The target is a TF-B3 domain-containing protein from Capsella rubella.

Target sequence: MDAGFDIDGDMIISKTLTRTDVDKHGRMHLPKSQVLSVLTKMKDVTEESLLNGIELEVLDTINNHSYSVILKSRNISKEFVLGTGWSTLKYSLELKEGDNLKLYWDYLNYKFIILNFEYSLIPF

Starting nanobody, numbered sequentially: QLQLVESGGGLVQAGGSLRLSCTASGSTAIMGWFRQGPGKEREFVAVIYVQVGLRYYVDSVKGRFTISRDNAKNTLYLQMNSLKSEDTAVYYCAAIDSGNSGLRYWGKGTRVTVSS

Modelled complex:
């Protein structure tokens, strides 16, 4: 019997999407403190790799589809965004302003898992 | 149409244990347990993300309840230990089927009564 493993709440990035997150410019701003927590469980992350961008997988388990996105730091103030690949993900999931998106960092498999963004069984 | 059939409910003394089961008729992406106590709204208990095995619990059951799944039998379990009177409820299995976002299915529920 497969027991699975418990979600580590410190590895969840939760964002209520703003207008600028879902506009045509193709980037989504992430909450800094939540990203910093996730980064403690990423291997080989440096300030330089974040400025250049880190390619990460995002898995939609409902539709069994993976997306490639770039996580990057946008300046000295360490603003974090999902850049390249965000537009494909948001349009595929039909994400809108006001939707809550929850991404779990699965540090054992080195990918983000979409927990659910709308009609969830989970009360996040 | 996905069907969910629960079993395993019953009467048990406080401090006791029960295991609930829920068999799904088809493929599922997410499965979970909800419960509705007397005079209360239905509340979340536990969930498992089937493909990746991630689990999440409401705070009041952490350390006492364990959600698990037998993939070969397409059956979800809830092991409930150290039961309290507050756990008295009708327990509902819920699922989201694979490849179909937003569609949720519910079982008919199984009653758990915890006597003091």
């Amino acid at each position: 019997m497969d027991a699975g493993f418990d979600i580590d709440g410190d590895m969840i990035i939760s964002k209520t999407l703003t207008r600028t997150d879902v506009d045509k410019h193709g980037r989504m701003h992430l909450p800094k403190s939540q990203v910093l927590s996730v980064l403690t469980k990423m291997k080989d992350v440096t300030e330089e790799s974040l400025l250049n961008g880190i390619e990460l997988e995002v898995l939609d388990t409902i539709n069994n589809h993976s997306y490639s996105v770039i996580l990057k730091s946008r300046n000295i103030s360490k603003e974090f965004v999902l850049g390249t690949g965000w537009s494909t993900l948001k349009y595929s999931l039909e994400l809108k302003e006001g939707d809550n998106l929850k991404l779990y960092w699965d540090y054992l498999n080195y990918k983000f898992i979409i927990l659910n963004f709308e009609y969830s069984l989970i009360p996040f | 149409q996905l069907q969910l059939v629960e079993s395993g409910g019953g009467l048990v003394q406080a401090g006791g244990s029960l295991r609930l089961s829920c068999t799904a008729s088809g493929s599922t992406a997410i499965m979970g347990w909800f419960r509705q106590g007397p005079g209360k709204e239905r509340e979340f208990v536990a969930v498992i993300y089937v493909q990746v095995g991630l689990r999440y619990y409401v705070d009041s059951v952490k350390g006492r309840f364990t959600i698990s799944r037998d993939n070969a039998k397409n059956t979800l379990y809830l092991q409930m230990n150290s039961l309290k009177s507050e756990d008295t409820a009708v327990y509902y299995c819920a699922a989201i089927d694979s490849g179909n976002s937003g569609l949720r299915y519910w079982g008919k529920g199984t009653r758990v009564t915890v006597s003091s």

All structures here are generated by a model, and the effects on binding are predicted from them, not measured.

The first variant is V47→Y + R104→S. The binder's V47, leading into CDR2, rests against target I122, and R104 in CDR3 against target L121. The pair ranks worse than the start. No reliable pose emerges, so crowding by the tyrosine and lost cover over target L121 are both only possibilities.

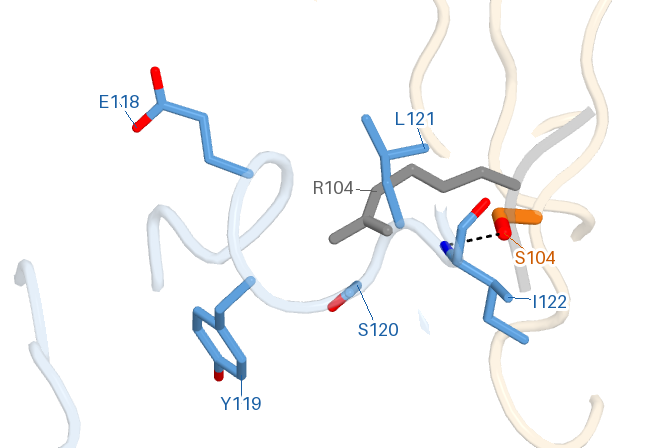
R104→S beside target S120, L121 and I122, with the old side chain gray, the new one orange and target residues blue. Dashes in these pictures mark polar contacts in a single prediction; the discussion ignores those that don't recur across predictions.

S98→N changes a CDR3 serine that only grazes target I62. Predicted binding is essentially unchanged, and the start is retained. The asparagine brushes target T61 and I62, probably too lightly to matter.

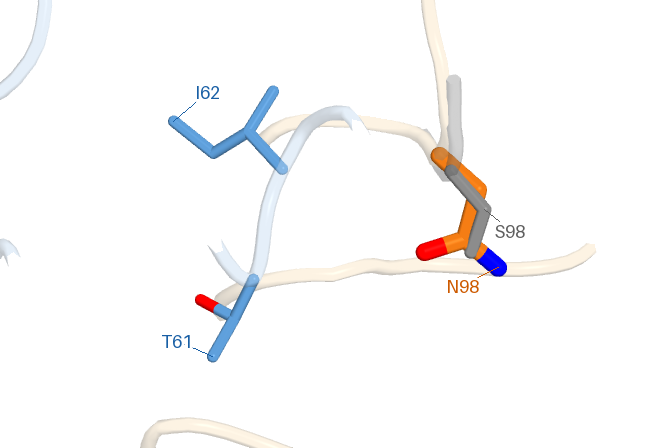
S98→N near target T61 and I62.

Y49→F removes the hydroxyl from a CDR2 tyrosine that lies against target L115 and I122 and hydrogen-bonds to the L115 backbone. The edit is predicted to be harmless, but is not kept. The ring still meets target L115, while binder R55 gains a hydrogen bond to the backbone of target G4, which may offset the lost contacts.

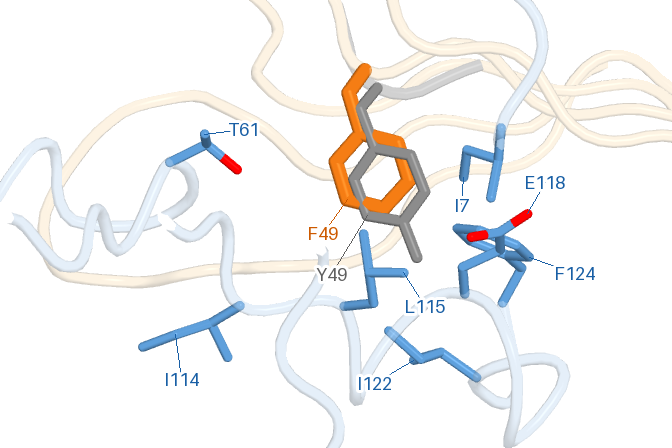
Y49→F among target I7, L115 and I122.

In Q51→K + S101→R, the CDR2 glutamine starts with a hydrogen bond to target N64, and the CDR3 serine has no steady partner. This variant ranks better and becomes the best design so far. K51 keeps the bond and also lies against target N64, R101 skims target residues including L93 and E94, and binder I96 gains contact with target S120. Longer side chains may cover more of the interface's edge, though neither edit can be credited alone.

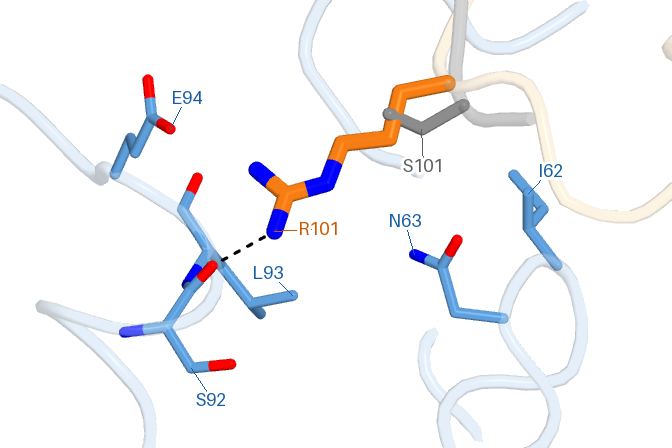
S101→R near target I62, N63, L93 and E94.

Next comes Y49→I + R55→N. The binder's Y49 touches target I7, L115 and I122; R55, on the strand leaving CDR2, pairs backbones with target F5 and I7 and forms a salt bridge with D6. Together the edits are predicted to impair binding. I49 touches target T61 and I122 but not L115, and N55 keeps the backbone pairing without the salt bridge. Its new hydrogen bond to the backbone of target A3 apparently cannot repay these losses.

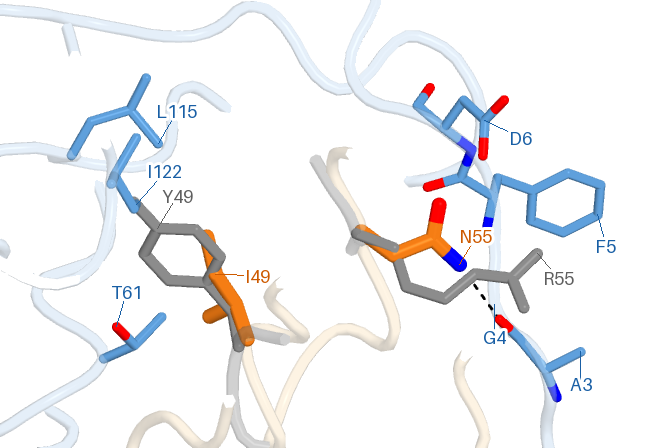
Y49→I + R55→N with target F5, D6, T61, L115 and I122.

I30→E + Y49→Q replaces a CDR1 isoleucine lying against target I62 and L121, along with the tyrosine bonded to target L115. It ranks worse than the best design so far. E30 hydrogen-bonds to target S120 and the L121 backbone, but Q49 finds no steady partner, and binder G99 loses its backbone bond to target I62. New polar bonds seem a poor exchange for hydrophobic packing here.

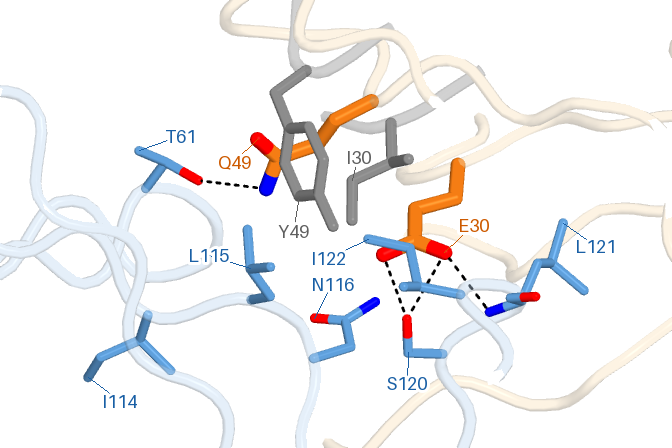
I30→E + Y49→Q with target L115, S120, L121 and I122.

A29→L + G102→A enlarges two small residues: A29 in CDR1 sits against target I62, and G102 in CDR3 hardly reaches target Y119. The predicted harm is large. The variant has no dependable pose; leucine may not fit where alanine did, or CDR3 may need the flexibility of glycine.

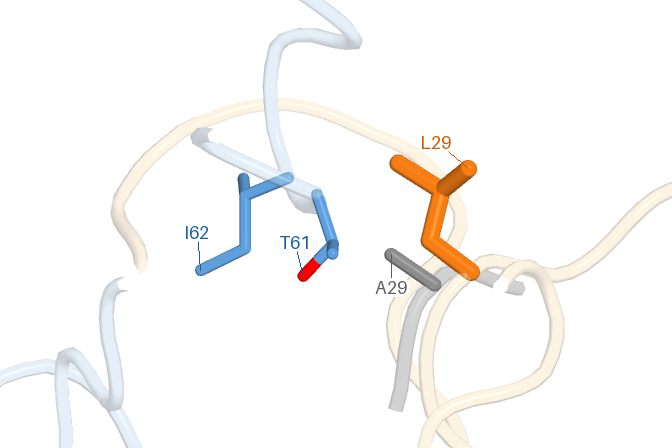
A29→L beside target T61 and I62.

V52→L + R104→L alters a CDR2 valine touching target T61 and I113, and the arginine that covers target L121 and now bonds to the S120 backbone. The result ranks worse. Both leucines keep their packing partners, but the hydrogen bond disappears, and binder V47, Y49 and A94 lose contacts with target I122 or L121. The arginine may help position that stretch, although the added bulk at binder position 52 could also disturb it.

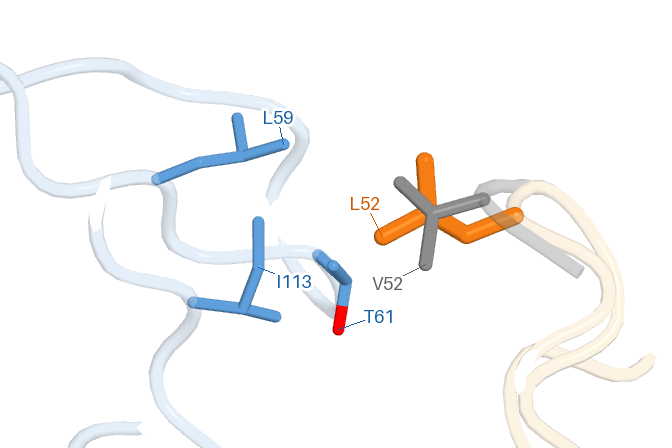
V52→L among target L59, T61 and I113.

A29→E + Y56→S edits the alanine against target I62 and a tyrosine, just past the CDR2 turn, that contacts target I7 and F124. This is predicted to impair binding severely. With no trustworthy pose, the cause is uncertain: a charge beside a hydrophobic side chain and the removal of an aromatic ring could each be costly.

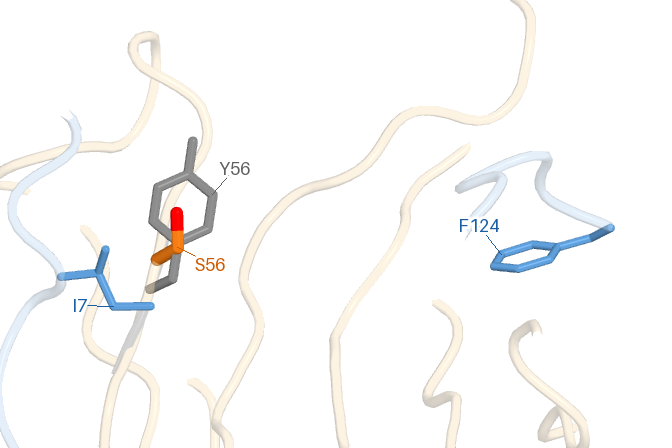
Y56→S beside target I7 and F124.

I96→A + G99→P falls within CDR3, where I96 meets target I62, S120 and L121, and G99 bonds backbone to backbone with target I62. The variant ranks worse. A96 scarcely reaches the target, while P99 rests on target I62, I114 and F117 without the backbone bond, which fits proline's lack of an amide hydrogen. Contacts gained elsewhere apparently do not compensate.

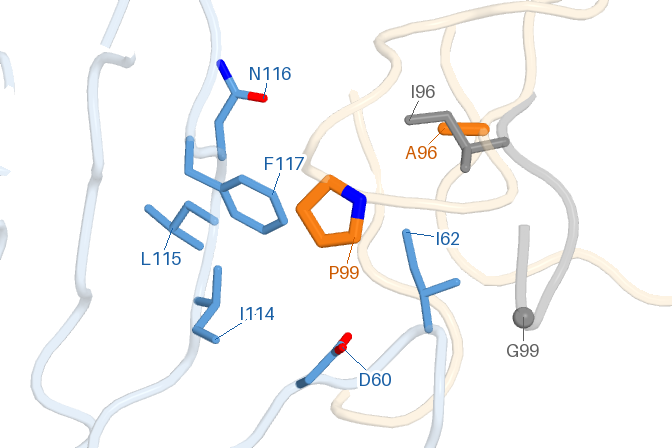
I96→A + G99→P near target I62, I114 and F117, with the old binder laid onto the new pose.

L54→Y changes a CDR2 leucine nestled among target I7, Y104 and I113. On its own, it is predicted to be harmful. The tyrosine reaches target F5 and hydrogen-bonds to D106 but leaves I113, and binder V47, A94 and I96 lose contacts along target S120 to I122. The larger ring probably unsettles the fit across the interface.

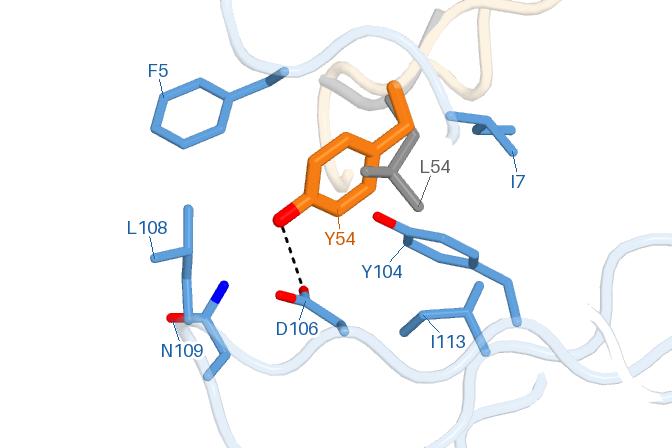
L54→Y among target F5, I7, Y104, D106 and I113.

I96→Y puts a ring in place of the CDR3 isoleucine touching target I62, S120 and L121. It ranks worse. The tyrosine still meets target I62 and L121, but binder G99 and R104 lose their hydrogen bonds to the target backbone, suggesting that the extra bulk displaces the loop.

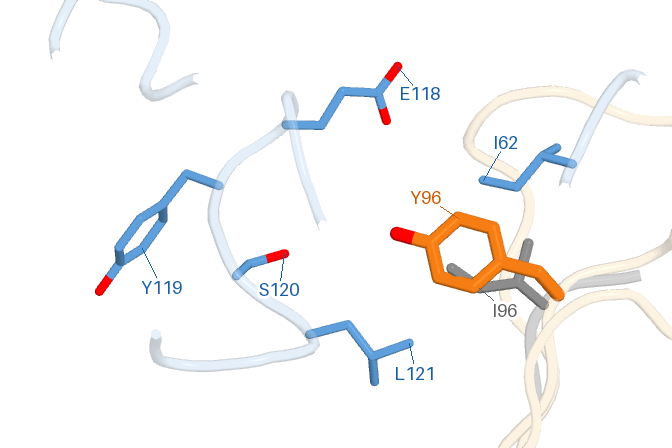
I96→Y near target I62, S120 and L121.

V47→N + L54→M replaces the valine against target I122 and the leucine among target I7, Y104 and I113. The pair ranks far worse, and no pose can be assigned with confidence. A polar amide facing a hydrophobic surface is a plausible cause, but the more flexible methionine may contribute.

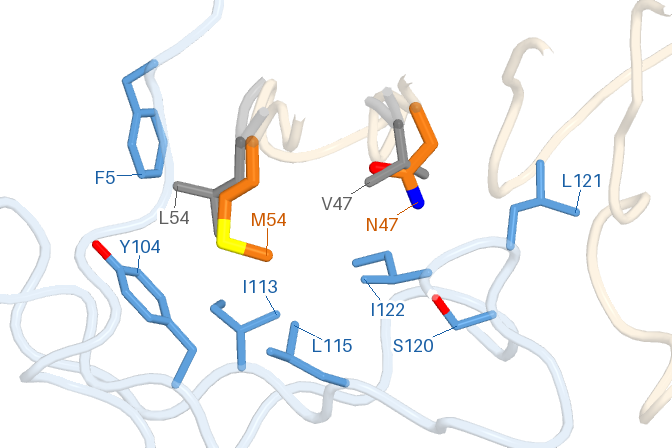
V47→N + L54→M with target Y104, I113, L121 and I122.

L54→I + Y56→T changes the same leucine together with the tyrosine touching target I7 and F124. The edits are predicted to impair binding. I54 keeps the leucine's partners and T56 hydrogen-bonds to target E118, but the pose shifts, separating binder A29, F44 and V47 from target I62, P123 and I122, respectively. The lost ring may have helped hold the target's C-terminal tail in place.

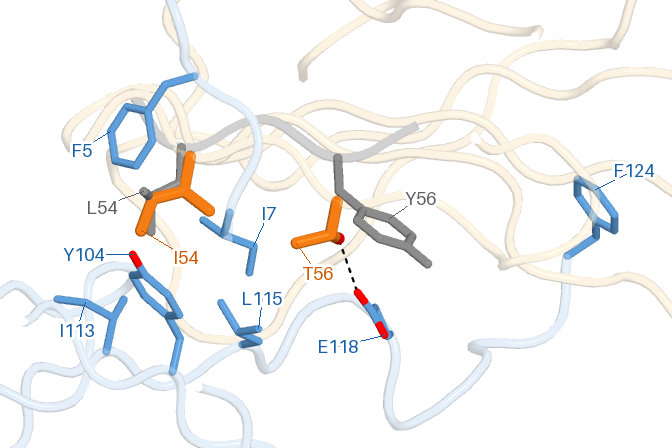
L54→I + Y56→T with target I7, Y104, E118 and F124.

A29→V + R55→K alters the alanine beside target I62 and the arginine that forms the salt bridge with target D6. It ranks far worse, without a reliable pose. Every variant that enlarges binder A29 has fared this way, which suggests little room there, although each carries a second edit.

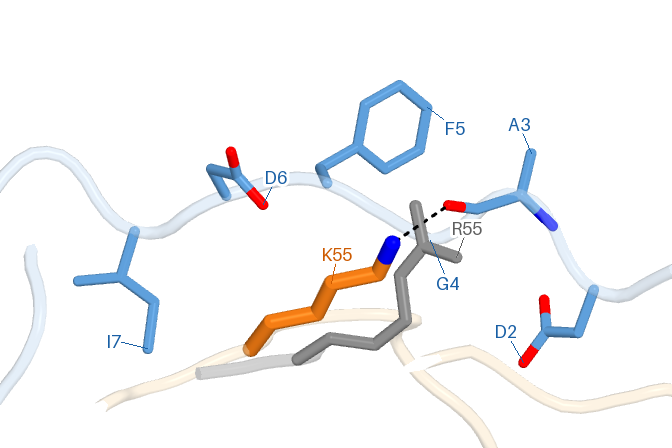
R55→K alongside target F5, D6 and I7.

Y49→F + S98→G revisits the tyrosine bonded to the backbone of target L115 and the serine grazing target I62. The combination is predicted to be harmful. F49 still lies against target L115 and I122 without the bond, and binder G99 loses its backbone bond to target I62. Since Y49→F alone is harmless in the starting design, a CDR3 loosened by glycine is a reasonable suspect, though the background also differs.

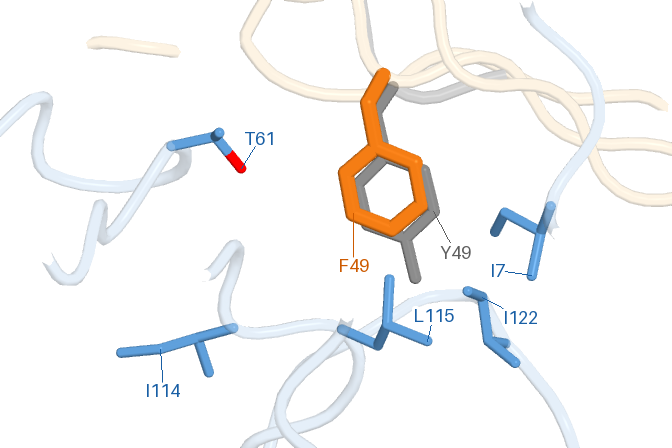
Y49→F beside target I7, L115 and I122.

K51→L + L103→T exchanges the lysine hydrogen-bonded to target N64 and a CDR3 leucine with no steady target contact. This is predicted to improve binding, and both edits join R101 in the best design so far. L51 gives up the bond but lies against target T61 as well as N64, while T103 has no steady partner. Better nonpolar packing at binder position 51 is a likely reason, though the edits are not tested apart.

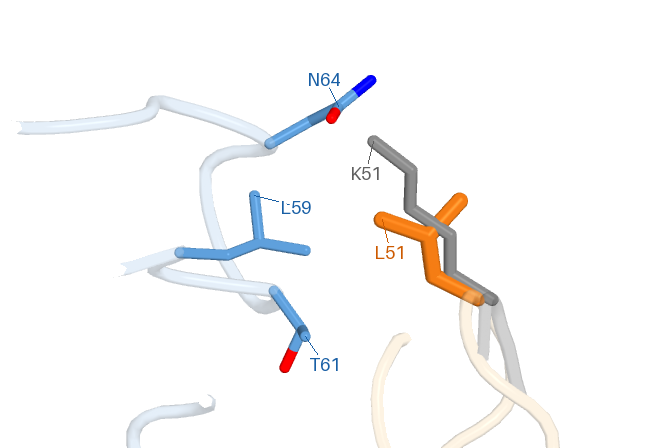
K51→L among target L59, T61 and N64.

S98→N is tried on this new background, where the serine still only brushes target I62. It ranks about the same and is not carried forward. The asparagine hydrogen-bonds to the backbone of target I62, but such a bond may do little more than replace one with water.

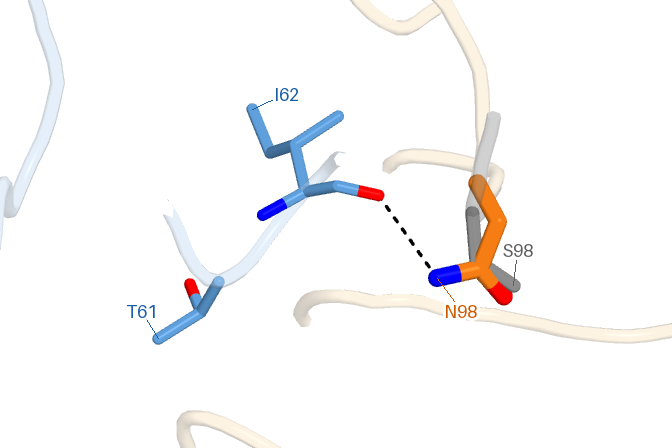
S98→N beside target T61 and I62.

D97→Q removes a negative charge from a CDR3 position in faint contact with target I62. The edit is predicted to be helpful and is kept. The glutamine is just as peripheral, so its own contacts do not explain the gain. Binder R101 now settles against target F117, perhaps because losing the nearby charge frees it.

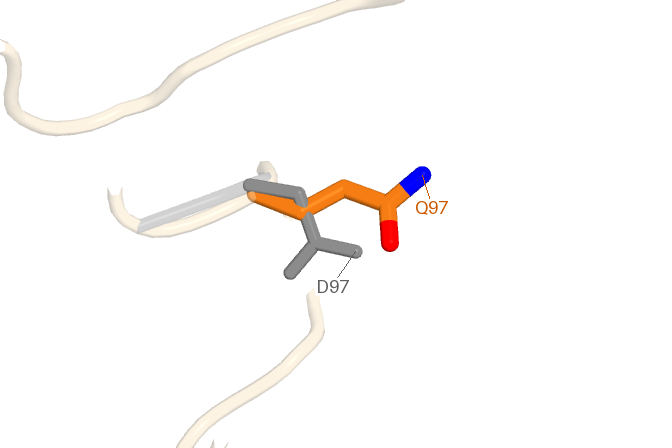
D97→Q, with no target residue close enough to be drawn.

The best design overall carries Q51→L + D97→Q + S101→R + L103→T. It ranks far better than the start, and its interface is predicted with confidence.

Final sequence: QLQLVESGGGLVQAGGSLRLSCTASGSTAIMGWFRQGPGKEREFVAVIYVLVGLRYYVDSVKGRFTISRDNAKNTLYLQMNSLKSEDTAVYYCAAIQSGNRGTRYWGKGTRVTVSS

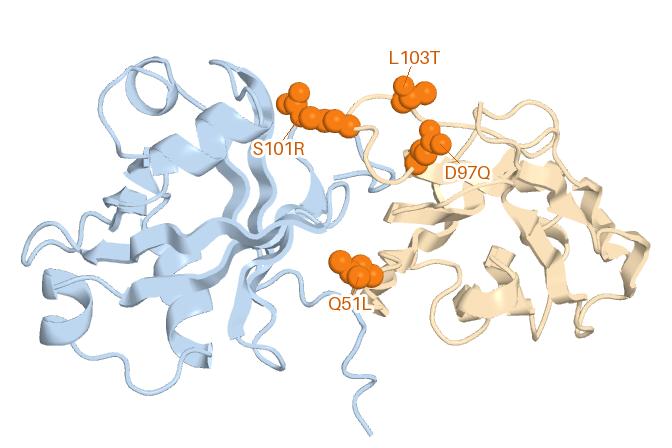
The whole final complex, with the target pale blue, the binder pale orange and the side chains that differ from the start as orange spheres.

The predictions favor a binder that covers this target's hydrophobic loops and tail with closely fitting side chains. Binder I30 and I96 bridge target I62 and L121, with binder F34, F44, V47, A94 and R104 also surrounding the latter. Binder position 96 does best as a medium-sized aliphatic residue, and position 29 appears to need a small one. Binder V52 and L54 suit the patch around target I113, and aromatic rings at binder positions 49 and 56 cover target I7, L115 and the tail from I122 to F124.

The polar contacts to preserve mostly involve the target's backbone: binder R55 with target F5 and I7, binder G99 with target I62, and binder R104 with target S120. Arginine at binder position 55 also supplies the salt bridge to target D6. The predicted gains lie around this core, in a design with leucine at 51 against target L59, T61 and N64, arginine at 101 against target F117, neutral glutamine at 97 and threonine at 103.

The predictions argue against tyrosine at binder position 54 or 96. Less certainly, because those edits come in pairs, they also disfavor enlarging A29, making hydrophobic contact residues polar, and replacing R55, G99 or R104 in the binder. An added hydrogen bond brings no predicted benefit here when it costs the surrounding fit.